# Editing a minibinder against an archaeal peroxiredoxin

The target is a thioredoxin-dependent peroxiredoxin from Archaea, a peroxide-reducing enzyme.

Target sequence: MQAGDMFPHFVLQDENGEKVDSDALRGVRYVIYFYSKDNTPGCTKEAVEFTGLYPKFMLRNVPIFGVSGDSPETHRKFRESQGLKVKLLSDPDHALAKEVGAFGTKKLYGKEVVGNIRSTFIVGRDGVVEEAWTNVKAGGHAQKVLDAMLSHFRDDEPMEF

Starting minibinder, 63 residues: MPLTPAERERRRRLRQRLIELGEAAWESGAPEALFELIPSLIRRAERENVWEQAVAEAERAVQ

Folding the sequences together gives this model.
Amino acid sequence: MQAGDMFPHFVLQDENGEKVDSDALRGVRYVIYFYSKDNTPGCTKEAVEFTGLYPKFMLRNVPIFGVSGDSPETHRKFRESQGLKVKLLSDPDHALAKEVGAFGTKKLYGKEVVGNIRSTFIVGRDGVVEEAWTNVKAGGHAQKVLDAMLSHFRDDEPMEF
Amino acid sequence: MPLTPAERERRRRLRQRLIELGEAAWESGAPEALFELIPSLIRRAERENVWEQAVAEAERAVQ
Repeated sequence: MQAGDMFPHFVLQDENGEKVDSDALRGVRYVIYFYSKDNTPGCTKEAVEFTGLYPKFMLRNVPIFGVSGDSPETHRKFRESQGLKVKLLSDPDHALAKEVGAFGTKKLYGKEVVGNIRSTFIVGRDGVVEEAWTNVKAGGHAQKVLDAMLSHFRDDEPMEF
Repeated sequence: MPLTPAERERRRRLRQRLIELGEAAWESGAPEALFELIPSLIRRAERENVWEQAVAEAERAVQ
């Protein structure tokens, strides 16, 4: 999945069990990132860093979604324990992650494991990917995403009414 | 009806003012509810062209 590709349609449950449908996000730029598992150090660092920058995204009407195979209840507890501001989406069969290329074989402590590959997409108001990062490190990533989002932001024509 | 250049610049300036108020409030520890308020004020201002009213409401909410 690269810049210029259409981001696939999805309907996933958030941390409250409520459905988030990508069709309802047309007209809204959003950030969607994939991570392996709630409450692990790298995934916590990434989510906390996005949370620290959340006002800069929210004030520009750019929601942030984190996606993993964890259940809505696990997501809700993760959000509460860490004070997160990003919404978390449950992809329990990893179908969306596979579709966008954020799923595969990776090494963990010298062992091969299969799971989500840390990836981030900025999806434009028309559903087209504006930016894509694959196989990223957690630290410092949220700031790179913010800088890229700001390069696409146009303050004279918001689409959401 | 396209916006005139003057109207477009007015909207840009006032939207930027709202964003700046929100960012300053965040850095100073203002209540989280303010961040829900300011984006909604921007959306309303865009729909109803009430930019000065939106800025005044945000300024009162900050201080």

The site includes a helical stretch of the target bearing Pro55, Lys56, Leu59 and Arg60, along with Lys85 and the tail from Asp155 onward. Two binder helices face it.

Nobody has measured binding here; every structure and effect comes from computer prediction. Each variant is built on and compared with the incumbent, the best design so far.

## R12N/P31S

Problem: Can you tell me whether R12N/P31S improves or worsens binding?

Solution: It improves predicted binding and becomes the incumbent. Asn12 gives up Arg12's packing on target Asp155, while loop position 31 makes no steady contact either way. The binder shifts: Arg8 and Arg15 leave the target's tail, and Ile42 reaches target Leu59. Those tail contacts seem dispensable.

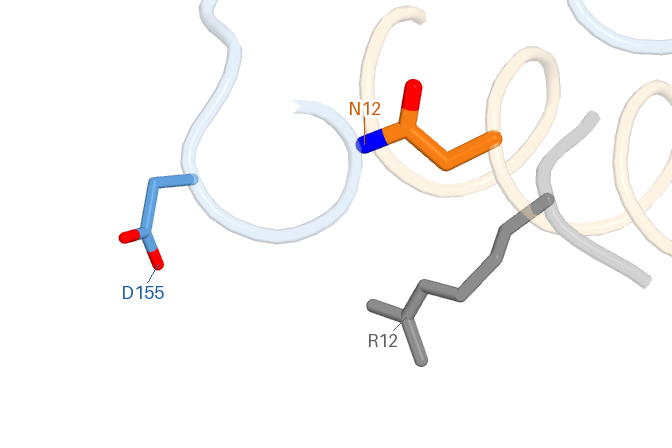
R12N near target Asp155, with the old side chain gray, the new one orange and target residues blue. Throughout, dashed lines are the polar contacts of just the one model drawn; only those that persist from model to model count as bonds in the text.

## L3I/I42V/R43E

Problem: Could you advise me whether L3I/I42V/R43E weakens or strengthens the grip?

Solution: It weakens the modelled grip, and no reliable pose emerges. Binder Leu3 had no steady contact, but Ile42 lay against target Leu59 and Arg43 against target Asn61. Shortening one and reversing the other's charge may unsettle both contacts.

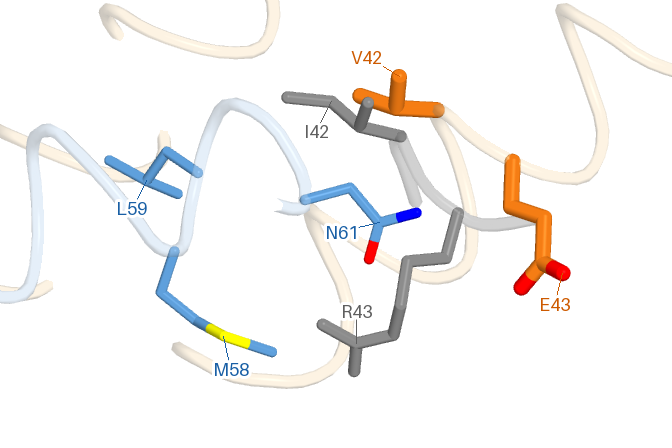
R43E and I42V with target Met58, Leu59 and Asn61.

## E23L/L37F/P39V

Problem: Does E23L/L37F/P39V strengthen binding?

Solution: Yes, greatly, by prediction, and it becomes the incumbent. Binder position 23 trades a salt bridge with target Arg60 for packing on Pro55 and Leu59. Val39 only grazes the target, and Phe37 makes no steady contact. The pose shifts, bringing binder Trp26 and Phe35 onto target Tyr54. Covering this nonpolar patch plausibly outweighs the salt bridge, though no edit is tested alone.

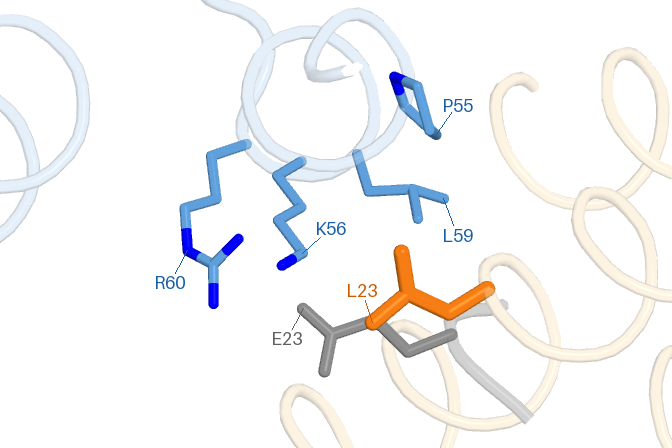
E23L with target Pro55, Lys56, Leu59 and Arg60.

## G22I/F35L/R43L

Problem: Should we worry that G22I/F35L/R43L might wreck binding?

Solution: Yes, binding is predicted to worsen sharply, leaving no trustworthy pose. Binder Phe35 spanned target Tyr54, Pro55, Met58 and Leu59, which leucine may be too small to do. Isoleucine could crowd the spot where Gly22 brushed target Leu59, and Leu43 lacks the group with which arginine could hydrogen-bond to target Asn61.

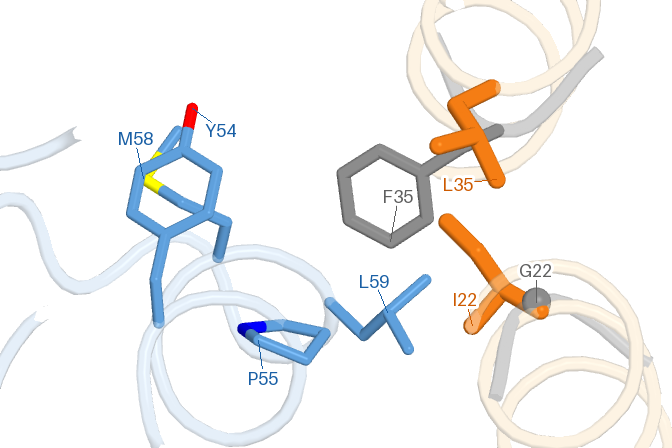
F35L and G22I, laid onto the incumbent's pose, with target Tyr54, Pro55, Met58 and Leu59.

## R11N/I42M/E46M

Problem: Does R11N/I42M/E46M improve or worsen binding?

Solution: It worsens predicted binding considerably. The pose moves, yet binder Met42 keeps isoleucine's contact with target Leu59, and Met46 adds packing on target Asn61 and Met159. Binder position 11 stays unengaged. These contacts do not explain the loss.

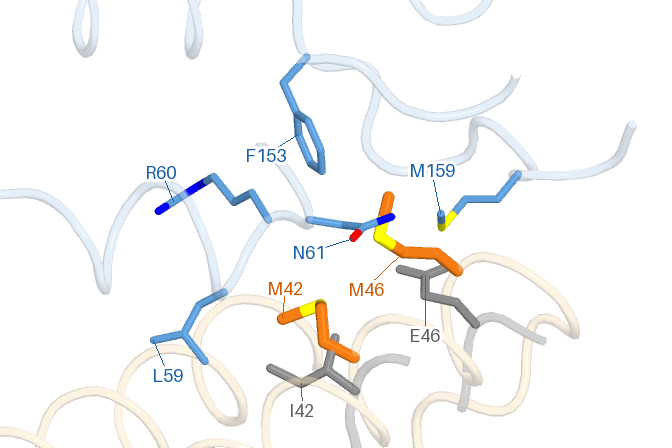
E46M and I42M with target Leu59, Asn61 and Met159.

## R8E/E32I/E46D

Problem: Would you say R8E/E32I/E46D weakens or strengthens the grip?

Solution: It greatly weakens the computed grip. Binder Ile32 cannot keep glutamate's salt bridge to target Lys85, and the shifted pose takes Leu23 off target Pro55. Asp46 gains a hydrogen bond to target Asn61 and a salt bridge to Arg125, apparently too little compensation. Binder position 8 remains free.

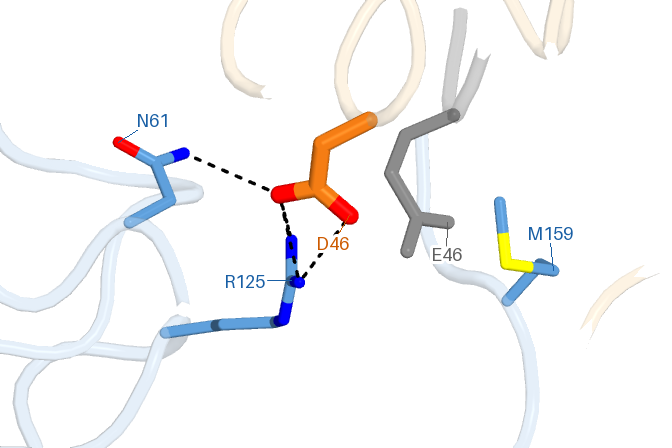
E46D with target Asn61, Arg125 and Met159.

## R11H/I19E/L23Y

Problem: Does R11H/I19E/L23Y strengthen binding?

Solution: No, modelled binding gets much weaker. In a shifted pose, binder Tyr23 keeps target Pro55 but loses Leu59. Glu19 pairs with target Arg60, yet replaces isoleucine with a charge beside Leu59; His11 makes no steady contact. Poorer nonpolar cover of that leucine is a plausible cause.

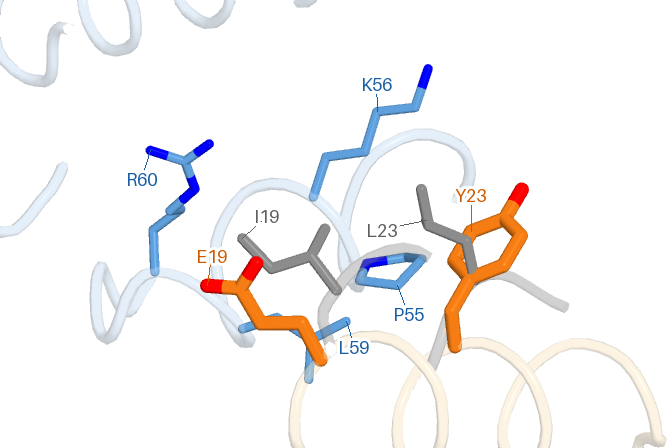
L23Y and I19E with target Pro55, Leu59 and Arg60.

## R11F/F35S

Problem: Is there reason to fear that R11F/F35S harms binding?

Solution: Yes, a steep decline is predicted. Binder Ser35 loses all the packing of Phe35, and Trp26 leaves target Tyr54 and Lys85. The repositioned binder gains tail contacts, including Phe11 on target Pro158 and Phe161, but these seem a poor substitute for a ring on the nonpolar patch.

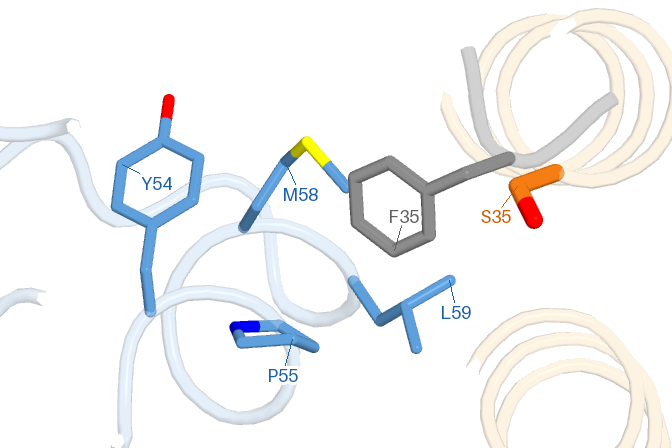
F35S with target Tyr54, Pro55, Met58 and Leu59.

## N12Q/I19V/L23P

Problem: Can you tell whether N12Q/I19V/L23P helps or hurts binding?

Solution: It hurts predicted binding badly, and the binder finds no dependable placement. Its Asn12 was unengaged, but Ile19 and Leu23 both rested on target Leu59. Valine has less reach, and proline, lacking a backbone amide hydrogen, may disrupt the first helix.

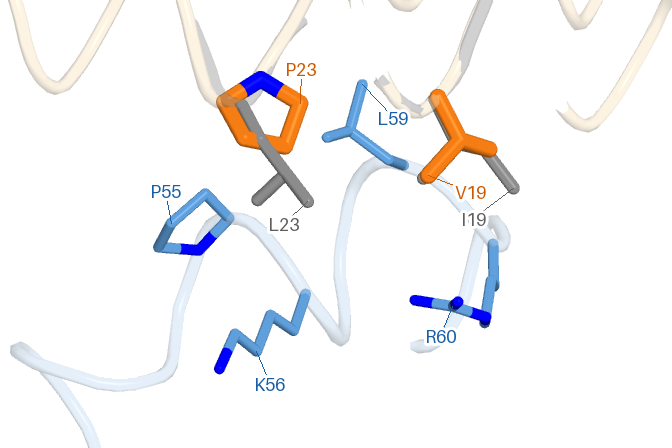
L23P and I19V, laid onto the incumbent's pose, with target Pro55, Leu59 and Arg60.

## W26E/I38Y/E46W

Problem: Could you advise me whether W26E/I38Y/E46W loosens or tightens the grip?

Solution: It loosens the modelled grip. Binder Trp26 covered target Tyr54, Pro55 and Lys85; glutamate keeps only Pro55, and Glu32's salt bridge disappears as the pose shifts. Tyr38, like isoleucine, merely skims target Leu59. Trp46 gains target Asp156, Glu157 and Pro158, seemingly without repaying the losses.

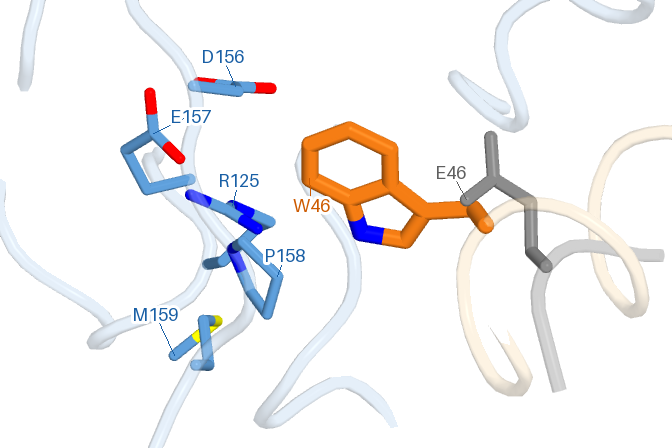
E46W with target Asp156, Glu157 and Pro158.

## N12I/R15F/W26V

Problem: Does N12I/R15F/W26V make binding stronger?

Solution: No, computed binding is far weaker. Binder Ile12 and Phe15 gain packing on the target's tail, Phe15 also on Arg60, but Val26 retains only target Pro55. The pose shifts, taking binder Leu23 off Pro55 and Phe35 off Tyr54. Tryptophan's broad ring may help seat its neighbors.

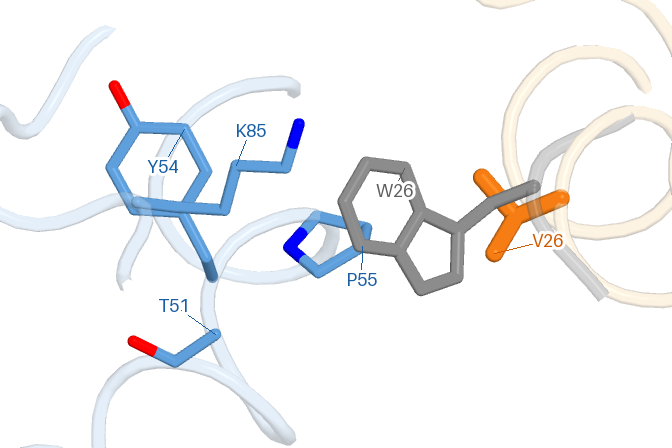
W26V with target Tyr54, Pro55 and Lys85.

## L23Q/I42K

Problem: Should we be concerned that L23Q/I42K might spoil binding?

Solution: Yes, binding is predicted to fall steeply, with no convincing pose. Binder Leu23 and Ile42 both packed against target Leu59. Burying an amide and a charge there would probably cost favorable interactions with water.

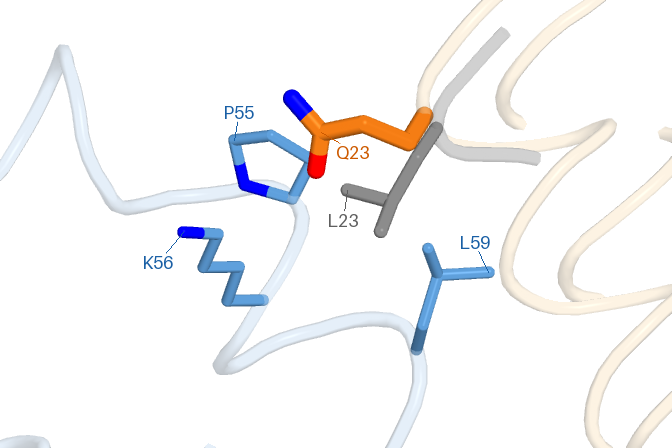
L23Q with target Pro55, Lys56 and Leu59.

## A24R/E36M/R43Y

Problem: Can you tell me whether A24R/E36M/R43Y improves or worsens binding?

Solution: It improves predicted binding and becomes the incumbent. Binder Met36 packs on target Met58, where glutamate made no steady contact. Tyr43 replaces arginine's hydrogen bond to target Asn61 with packing and a backbone hydrogen bond. Val39 settles onto target Leu59, while position 24 stays unengaged. The wider packing may explain the gain, but the edits share the credit.

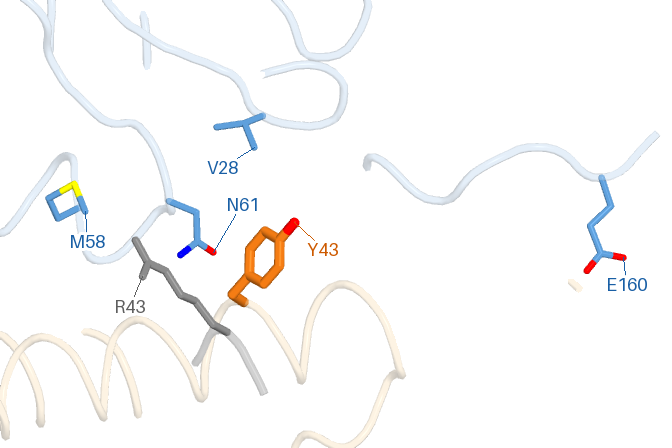
R43Y with target Val28, Met58, Asn61 and Glu160.

## I19E/E32G/E46F

Problem: Would you say I19E/E32G/E46F weakens or strengthens the grip?

Solution: It weakens the modelled grip severely. Binder Glu19 again pairs with target Arg60, and Phe46 reaches target Met159. However, Gly32 forfeits the salt bridge to target Lys85, and binder Met36 and Val39 lose their packing. Glycine may also destabilize the second helix.

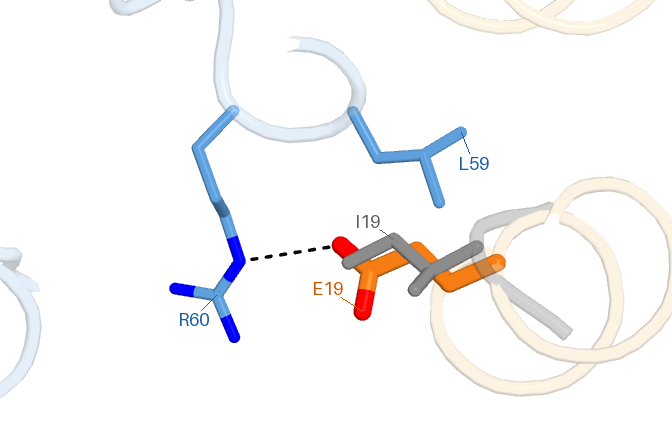
I19E with target Leu59 and Arg60.

## V39I/Y43F

Problem: Does V39I/Y43F strengthen binding?

Solution: No, predicted binding gets much weaker, although both edits are conservative. Binder Ile39 still packs on target Met58 and Leu59 but loses the backbone hydrogen bond to Asn61. Phe43 leaves Asn61 for target Phe161, and Met36 leaves target Met58. The fit here appears sensitive to a single methyl or hydroxyl group.

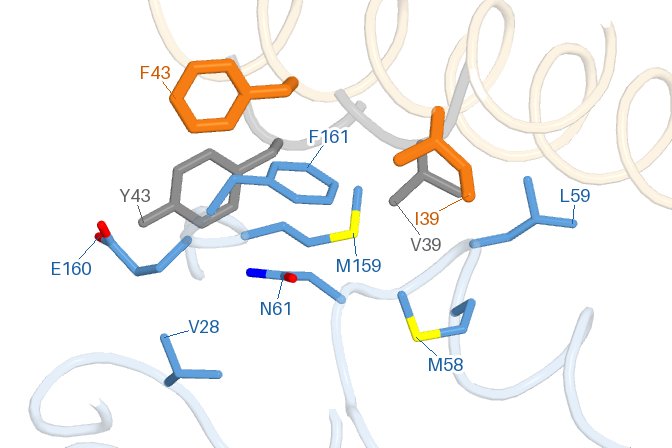
V39I and Y43F with target Met58, Leu59, Asn61 and Phe161.

## I19R/I42L

Problem: Should we worry that I19R/I42L might damage binding?

Solution: Yes, binding is predicted to worsen. Binder Arg19 exchanges packing on target Leu59 for a hydrogen bond to its backbone, and brings positive charge close to target Arg60. Leu42 keeps Leu59 and adds target Met159, but Val39 loses Leu59. Repulsion and thinner packing could both contribute.

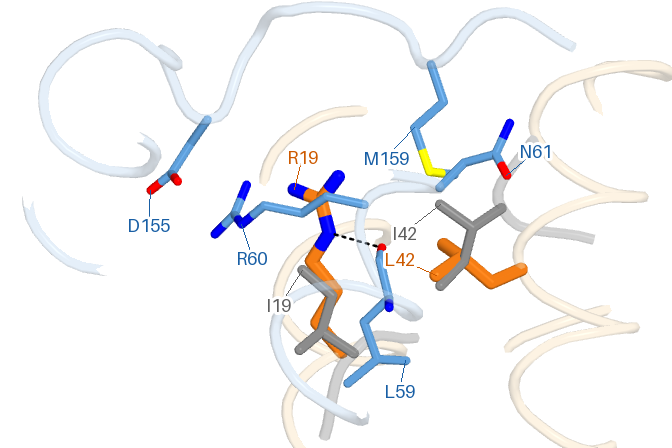
I19R and I42L with target Leu59, Arg60 and Met159.

## V39Y/Y43D/R47K

Problem: Does V39Y/Y43D/R47K improve or worsen binding?

Solution: It worsens computed binding. Binder Tyr39 keeps target Met58 and Leu59 and engages Asn61, but Asp43 loses tyrosine's contacts and Lys47 stays free. The pose shifts and Met36 leaves target Met58, perhaps displaced by the bulkier side chain one turn away.

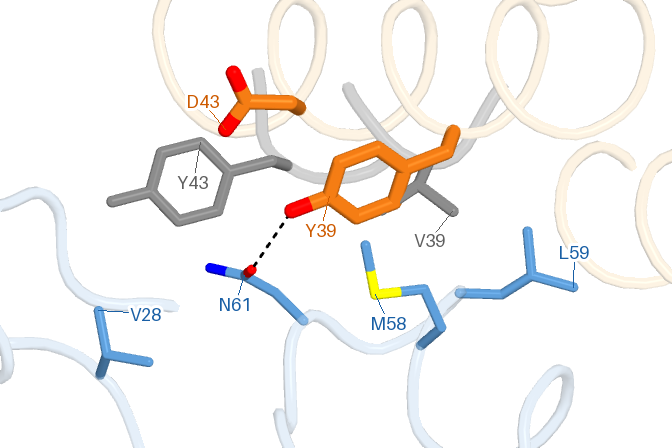
V39Y and Y43D with target Met58, Leu59 and Asn61.

## E32I/I42L/Y43W

Problem: Could you advise me whether E32I/I42L/Y43W weakens or strengthens the grip?

Solution: It drastically weakens the predicted grip, and no credible pose remains. Binder Ile32 removes the partner for target Lys85, Leu42 reshapes a contact with target Leu59, and Trp43 may be too large beside target Asn61. Their separate effects are unknown.

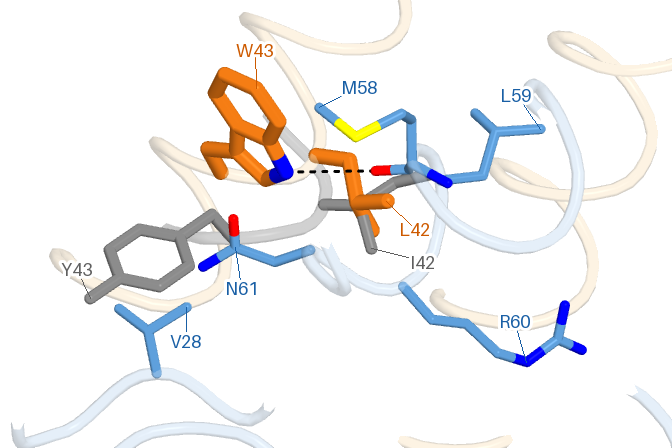
Y43W and I42L with target Leu59, Arg60 and Asn61.

## What this target wants

The best design combines R12N/P31S, E23L/L37F/P39V and A24R/E36M/R43Y. It is predicted to bind far better than the start, with a confidently modelled interface.

Final sequence: MPLTPAERERRNRLRQRLIELGLRAWESGASEALFMFIVSLIYRAERENVWEQAVAEAERAVQ

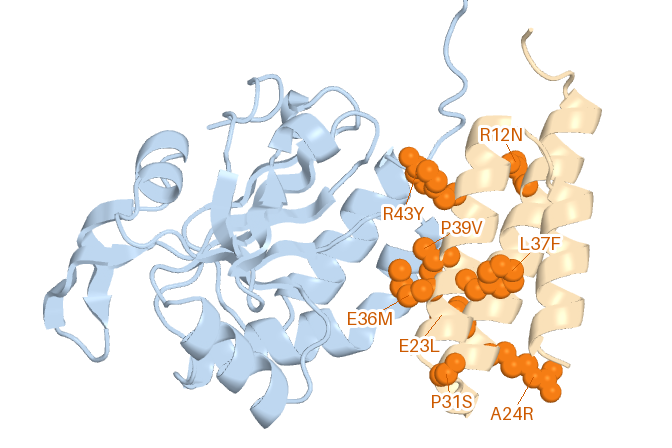
The final complex, target pale blue and binder pale orange, with side chains that differ from the start as orange spheres.

The predictions favor nonpolar cover of target Tyr54, Pro55, Met58 and Leu59. Binder Ile19, Leu23, Val39 and Ile42 surround Leu59 with aliphatic side chains, Trp26 and Phe35 lay large rings on Tyr54 and Pro55, and Met36 covers Met58. At the edges, they favor an acidic Glu32 opposite target Lys85, and Tyr43 against target Asn61, which both it and Val39 hydrogen-bond through the backbone.

They disfavor smaller side chains at binder positions 26 and 35, charge at 19 or 42, polar residues or proline at 23, and even close substitutes at 39, 42 and 43. Extra contacts with the target's tail never rescue a variant. Because the edits come in groups, each preference remains an inference.